# A nanobody against a Salinisphaera acyl carrier protein

The binder, a nanobody, covered a mostly helical surface of the acyl carrier protein from Salinisphaera, where hydrophobic side chains lie among charged ones. All structures and binding outcomes here were predicted by computer, and none was measured.

Target sequence: MNEQLRSVIADALDLEPAEVTPELTRGSDAVAWDSMGHLRLITAVEETFDIRLSMDEIEGITTAAELDGCVTTHTANK

Starting binder: QVQLQESGGGLVQPGGSLRLSCAASGDNLSSFLIGWYRQAPGHQRELVAVKYPSDRILYTESVKGRFTISRDNARKMVYLQMNSLKPEDTAVYYCNALLRKKVGGRFRFSEYWGQGTQVTVSS

Backbone model:
């Protein structure tokens, strides 16, 4: 998993970097990856990688691994 | 610091319309993401609409074409116009303001919520 992305996820969800695993899942953990946490995360990712996600992508991402794959796809298209 | 107060909720028949208002006080909101969320009983709070400082707008799929988010910075008001209301739109609606800053390579977030306003769509 991209290390810059790990740092962004940690910041947005108020986690330690070591708590950010590829399996980290929206809505099922004790952490603040609820609807607002998701928006914090998406906006920080968009700024960090200079990308713009569609609403379909934003609604469909549920794990840190999926977000990493989405970032990889968008940055390859730049 | 920002304080938000929603109004405009109520009971409406299917197909009806409501306009929700959110009065803001405190800091200037021009750099905030402004949003509306909703929560039905037994469900998690979900995003309905968000308006970026850049004027980019996102809507959840179920409300596209029916709901419109807007804001009036001079009056410190945020609005959600809800048309063609359906029973599945029944929820408590929350106004939200999010400020994102980058300090020393790290993101800091300030988020503010209103108290919520009930919208009930029922025959």

Numbering runs sequentially along each chain rather than by an antibody scheme. The binder's CDR3 loop lay across target Val8, Asp11, Ala12 and the helix from Met36 to Glu47, while CDR2 reached target Glu46 and Arg52 to Met55. All mutations were in the binder, and each mutant was built on and compared with the baseline, the best design up to that point.

## 1. Positions 98 and 106

With proline in place of Leu98 and lysine in place of Arg106, predicted binding fell sharply. In CDR3, Leu98 had rested against target Met36, Leu39 and Arg40, and Arg106 had formed a salt bridge with target Asp11. The mutant could not be placed reliably. Lysine preserves the charge, so backbone distortion by proline is the likelier cause.

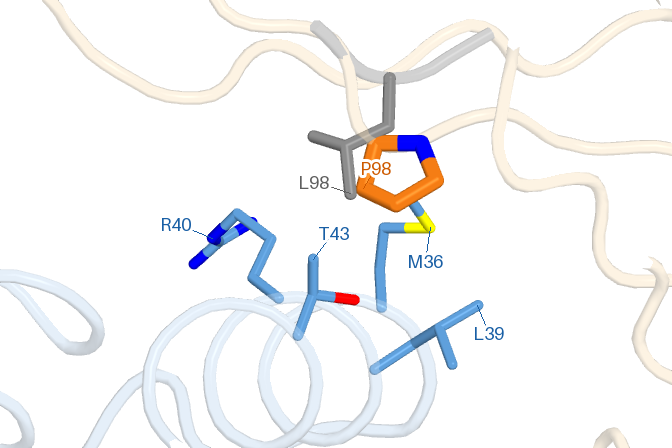
Proline in place of Leu98 near target Met36, Leu39 and Arg40, with the old side chain gray, the new one orange and target residues blue. Here and below, any dashes link polar atoms that lie close in one sampled model; only those that persist from model to model count as bonds in the text.

## 2. Positions 56 and 100

Following the introduction of lysine in place of Arg56 and glutamate in place of Arg100, the modelled complex was far less stable. Arg56 in CDR2 had paired with target Glu46, and Arg100 in CDR3 with target Glu47. No dependable pose emerged, perhaps because the new glutamate would face a like charge.

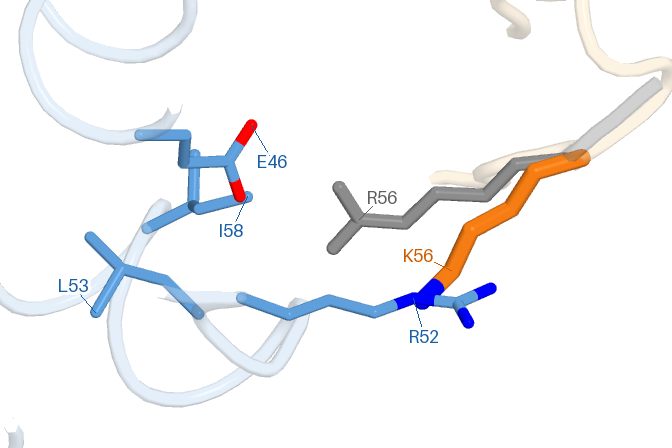
Lysine in place of Arg56, overlaid on the baseline pose near target Glu46, Arg52 and Leu53.

## 3. Positions 98 and 109

When isoleucine stood in place of both Leu98 and Phe109, the binder's predicted hold loosened greatly. Phe109 in CDR3 had lain against target Ala12 and Arg40. The mutant's position was uncertain, but since both sites stayed hydrophobic, shape probably mattered: isoleucine branches nearer the backbone than either original.

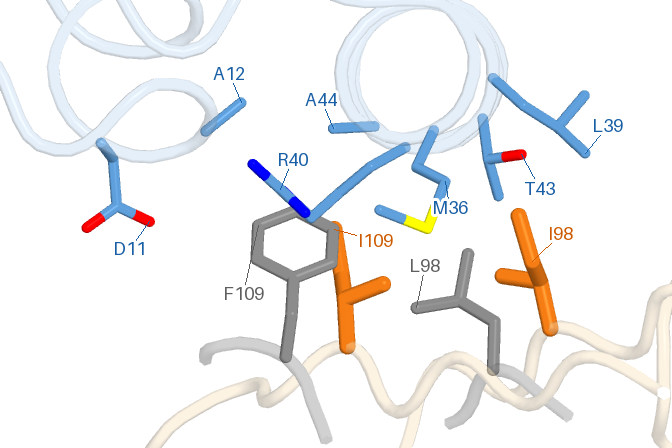
Isoleucine in place of Leu98 and Phe109, with target Ala12, Met36, Leu39 and Arg40.

## 4. Positions 58 and 109

Carrying methionine in place of Leu58 and arginine in place of Phe109, the binder was expected to attach much less firmly. Leu58 in CDR2 had touched target Met55. No convincing arrangement was found; arginine at 109 would put a positive charge beside target Arg40, a plausible liability.

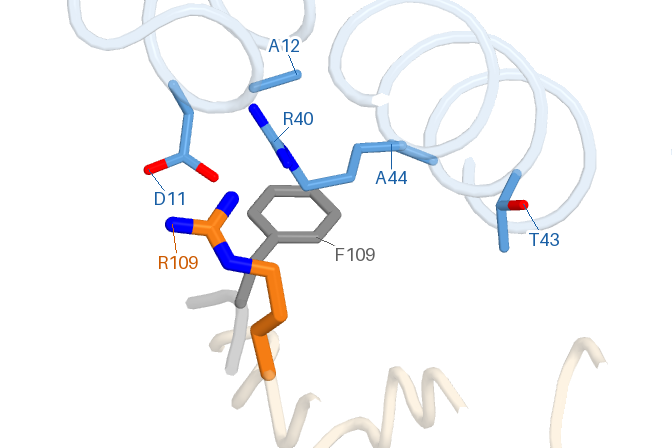
Arginine in place of Phe109 near target Asp11, Ala12 and Arg40.

## 5. Position 98

With serine in place of Leu98, computed binding dropped steeply. This mutation alone left the binder without a reliable pose. A small polar side chain presumably cannot replace leucine's nonpolar contact with target Met36, Leu39 and Arg40.

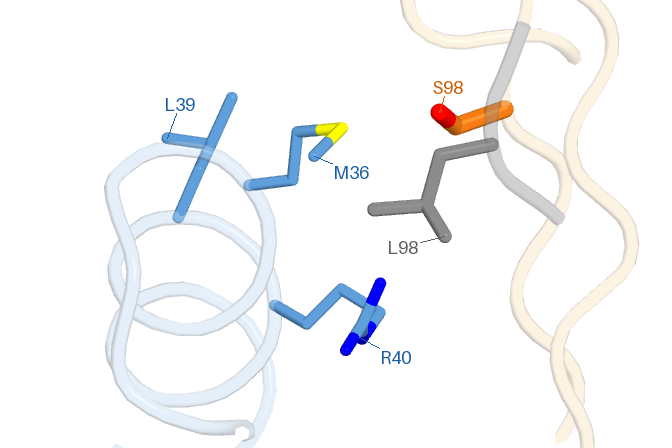
Serine in place of Leu98 beside target Met36, Leu39 and Arg40.

## 6. Positions 56 and 111

After lysine was put in place of Arg56 and aspartate in place of Glu111, the predicted complex was less stable. Lys56 kept the salt bridge to target Glu46 and the hydrogen bond to the target's Leu53 backbone, but no longer leaned on target Arg52. Asp111 in CDR3 still paired with target Arg40. Preserving the charges was apparently not enough.

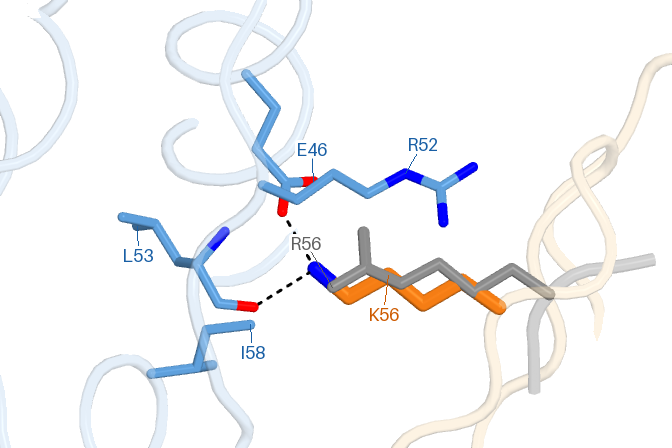
Lysine in place of Arg56 near target Glu46, Arg52 and Leu53.

## 7. Positions 33, 56 and 107

With lysine in place of Leu33, glutamate in place of Arg56 and valine in place of Phe107, the modelled hold loosened greatly. Leu33 in CDR1 had only grazed the target, whereas Phe107 in CDR3 had covered target Val8, Ala44 and Glu47. The pose was unresolved. Either shrinking that side chain or facing target Glu46 with another acid could be responsible.

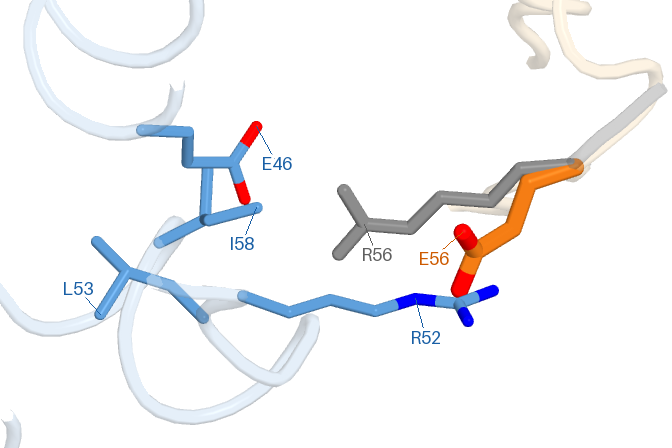
Glutamate in place of Arg56, overlaid on the baseline pose near target Glu46 and Arg52.

## 8. Positions 100 and 107

Carrying isoleucine in place of Arg100 and tryptophan in place of Phe107, the binder was predicted to attach more firmly. Ile100 gave up the salt bridge to target Glu47 and the hydrogen bond to target Thr43, but still packed against Thr43 and Ala44. Trp107 kept phenylalanine's contacts, spread onto target Asp11 and hydrogen-bonded to target Thr48. Broader packing may have outweighed the lost polar contacts, though neither mutation was tested alone. This mutant became the baseline.

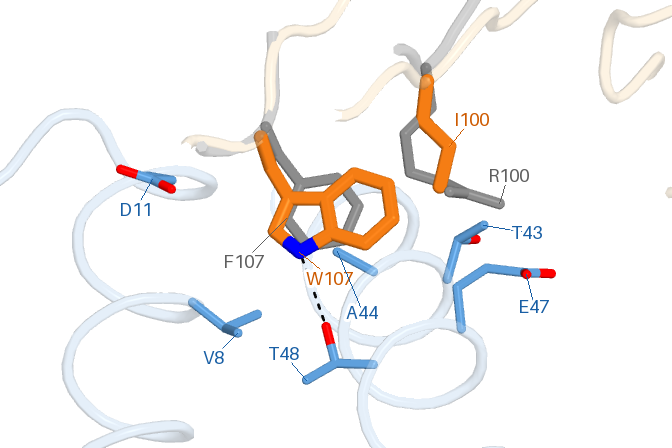
Isoleucine in place of Arg100 and tryptophan in place of Phe107, with target Asp11, Thr43, Ala44 and Thr48.

## 9. Positions 58, 98 and 109

With methionine in place of both Leu58 and Leu98, and tryptophan in place of Phe109, predicted binding fell sharply. The methionines kept their predecessors' partners, but Trp109 lost target Ala12 and Ala44, retaining only Arg40. The binder's framework also lost contacts with target Ser35 and Glu59, suggesting that the larger ring may have shifted the whole binder.

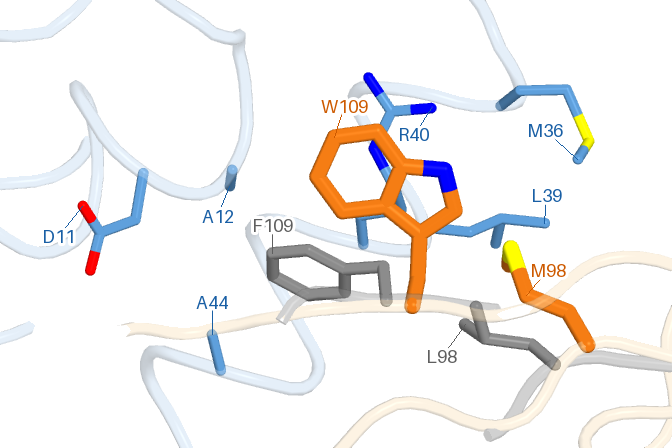
Methionine in place of Leu98 and tryptophan in place of Phe109, with target Ala12, Met36, Arg40 and Ala44.

## 10. Position 111

Following the substitution of valine in place of Glu111, the modelled complex was more stable. Valine gave up the salt bridge to target Arg40 and kept the contact with target Met36. No new contact explains the gain, although a compact nonpolar side chain may suit methionine better than a carboxylate does. Val111 joined the baseline.

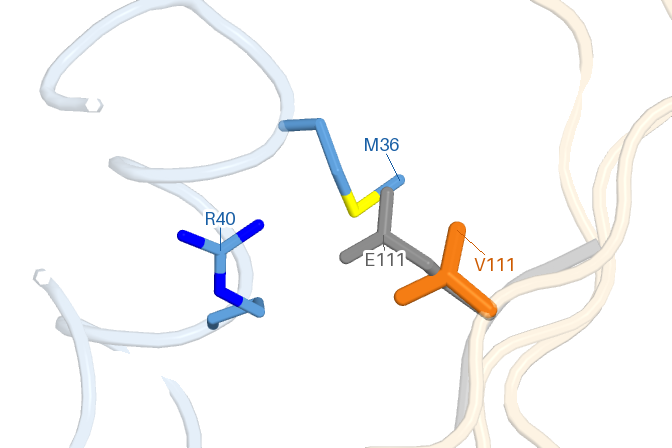
Valine in place of Glu111 beside target Met36 and Arg40.

## 11. Positions 28, 33 and 99

Once serine stood in place of Asn28, valine in place of Leu33 and arginine in place of Leu99, the predicted hold tightened. Positions 28 and 99 had no lasting target contact before or after, and Val33 drew back from target Thr43. The effect was probably indirect, through loop shape: binder Ile100 now reached target Glu47, and binder Phe109 reached target Asp11. All three mutations entered the baseline.

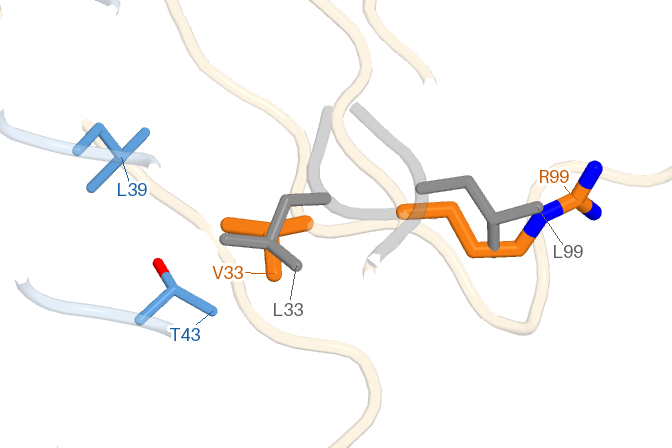
Valine in place of Leu33 and arginine in place of Leu99, with target Leu39 and Thr43.

## 12. Positions 98, 107 and 111

Carrying phenylalanine in place of Leu98, glutamine in place of Trp107 and tyrosine in place of Val111, the binder was expected to attach far less firmly. Gln107 kept only the hydrogen bond to target Thr48, Phe98 traded target Met36 for Thr43, and Tyr111 retained valine's partners. That hydrogen bond seemed a poor substitute for a ring's packing.

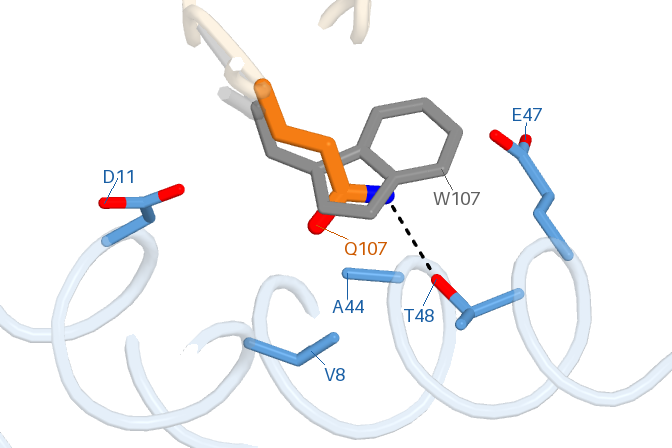
Glutamine in place of Trp107 near target Val8, Asp11, Glu47 and Thr48.

## 13. Positions 54 and 98

With glycine in place of Ser54 and asparagine in place of Leu98, computed binding dropped steeply. No trustworthy pose was obtained. Ser54 in CDR2 had merely brushed target Arg52, so suspicion falls on asparagine, which is near leucine in size but polar.

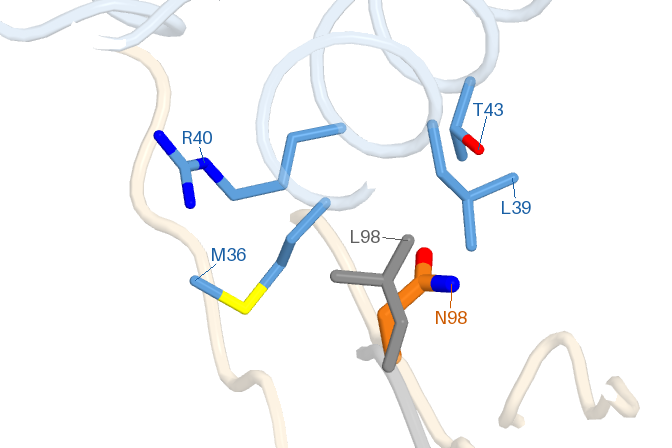
Asparagine in place of Leu98 beside target Met36, Leu39 and Arg40.

## 14. Positions 100 and 107

After leucine was put in place of Ile100 and tyrosine in place of Trp107, the predicted complex was less stable. Tyr107 reproduced tryptophan's contacts, and Leu100 traded target Glu47 for Ala44. These small differences do not clearly explain the decline, though tyrosine offers less ring surface.

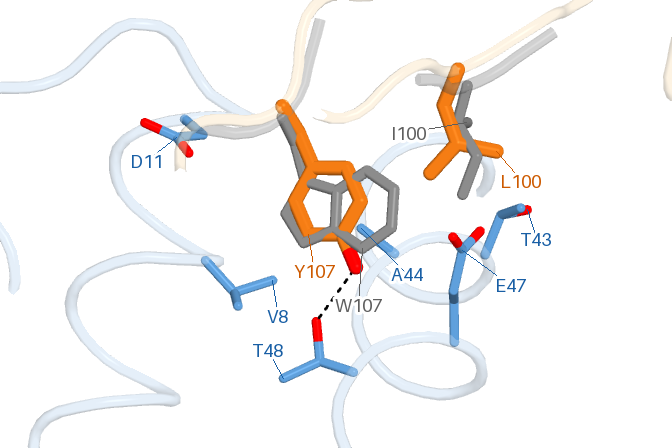
Leucine in place of Ile100 and tyrosine in place of Trp107, with target Thr43, Ala44, Glu47 and Thr48.

## 15. Positions 57, 107 and 111

With glutamate in place of Ile57, proline in place of Trp107 and aspartate in place of Val111, the modelled hold loosened greatly. Position 57 in CDR2 stayed out of steady contact, and Asp111 paired with target Arg40 but left Met36. Pro107 lost tryptophan's packing and hydrogen bonds, probably the main cost.

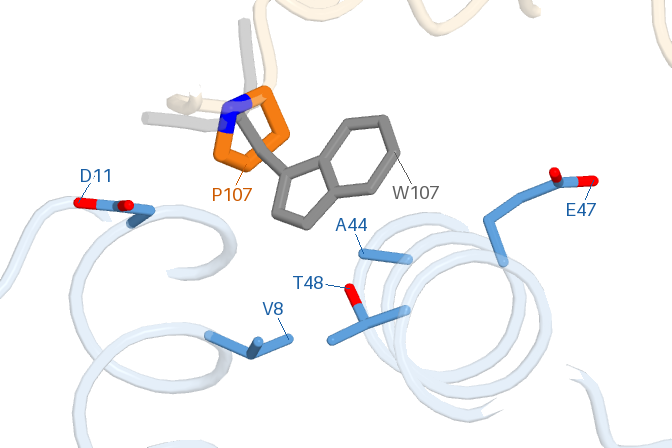
Proline in place of Trp107 near target Val8, Asp11, Ala44 and Thr48.

## 16. Positions 52, 100 and 106

Carrying methionine in place of Tyr52, threonine in place of Ile100 and glycine in place of Arg106, the binder was predicted to attach much less firmly. Position 52 in CDR2 remained marginal, and Thr100 hydrogen-bonded to target Thr43 but left Glu47. Gly106 lost the salt bridge to target Asp11, and framework contacts with target Ser35 slipped, so several losses may have combined.

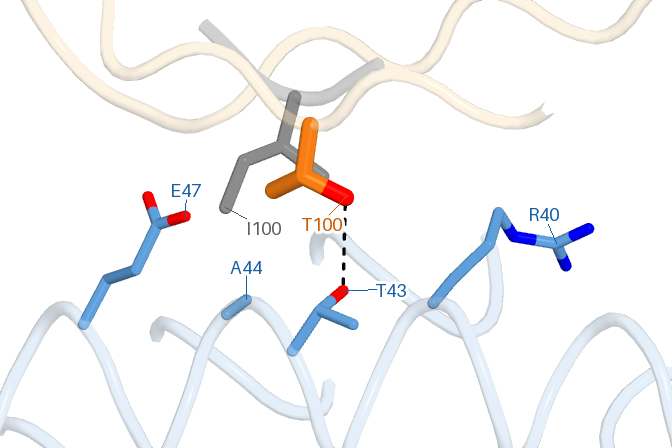
Threonine in place of Ile100 near target Thr43, Ala44 and Glu47.

## 17. Position 59

With methionine in place of Tyr59, predicted binding stayed about the same. Both side chains only skimmed target Met55 from CDR2, which likely explains the tolerance. The baseline was retained.

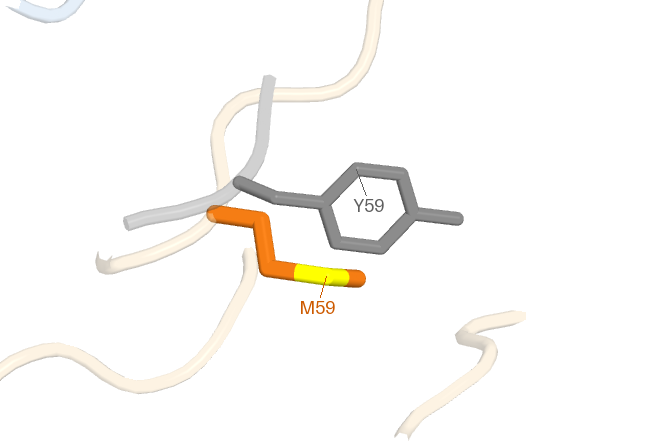
Methionine in place of Tyr59, with no target residue near enough to draw.

## What the predictions favor

The best design was mutant 11, carrying Ser28, Val33, Arg99, Ile100, Trp107 and Val111. Its interface was modelled with confidence, and its predicted binding far exceeded that of the starting binder.

Final binder: QVQLQESGGGLVQPGGSLRLSCAASGDSLSSFVIGWYRQAPGHQRELVAVKYPSDRILYTESVKGRFTISRDNARKMVYLQMNSLKPEDTAVYYCNALRIKKVGGRWRFSVYWGQGTQVTVSS

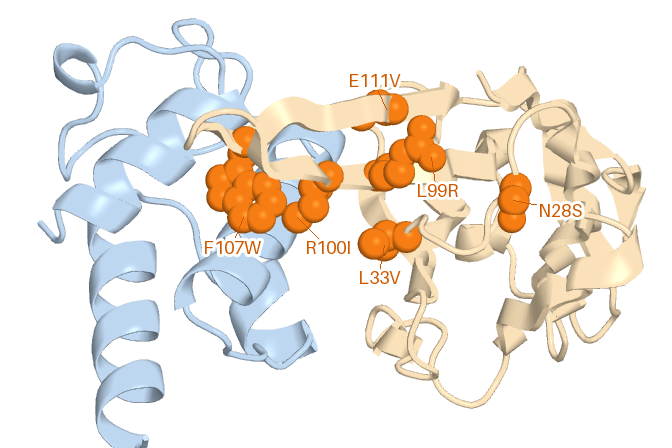
The whole final complex, with the target pale blue, the binder pale orange and side chains that differ from the start as orange spheres.

The predictions favored a largely nonpolar CDR3 face: leucine at 98 against target Met36, Leu39 and Arg40; tryptophan at 107 spanning target Val8 to Thr48; phenylalanine at 109 over target Ala12 and Arg40; isoleucine at 100 on target Thr43; and valine at 111 on target Met36. Around it, they supported keeping binder Arg56 for target Glu46 and binder Arg106 for target Asp11, whereas the salt bridges from 100 and 111 were dispensable.

Every mutant that replaced Leu98 or Phe109, removed the ring at 107, or put an acid at 56 or 100 fared far worse. Apart from serine at 98, those mutations came in combinations, so the predictions warn against them without fixing individual blame.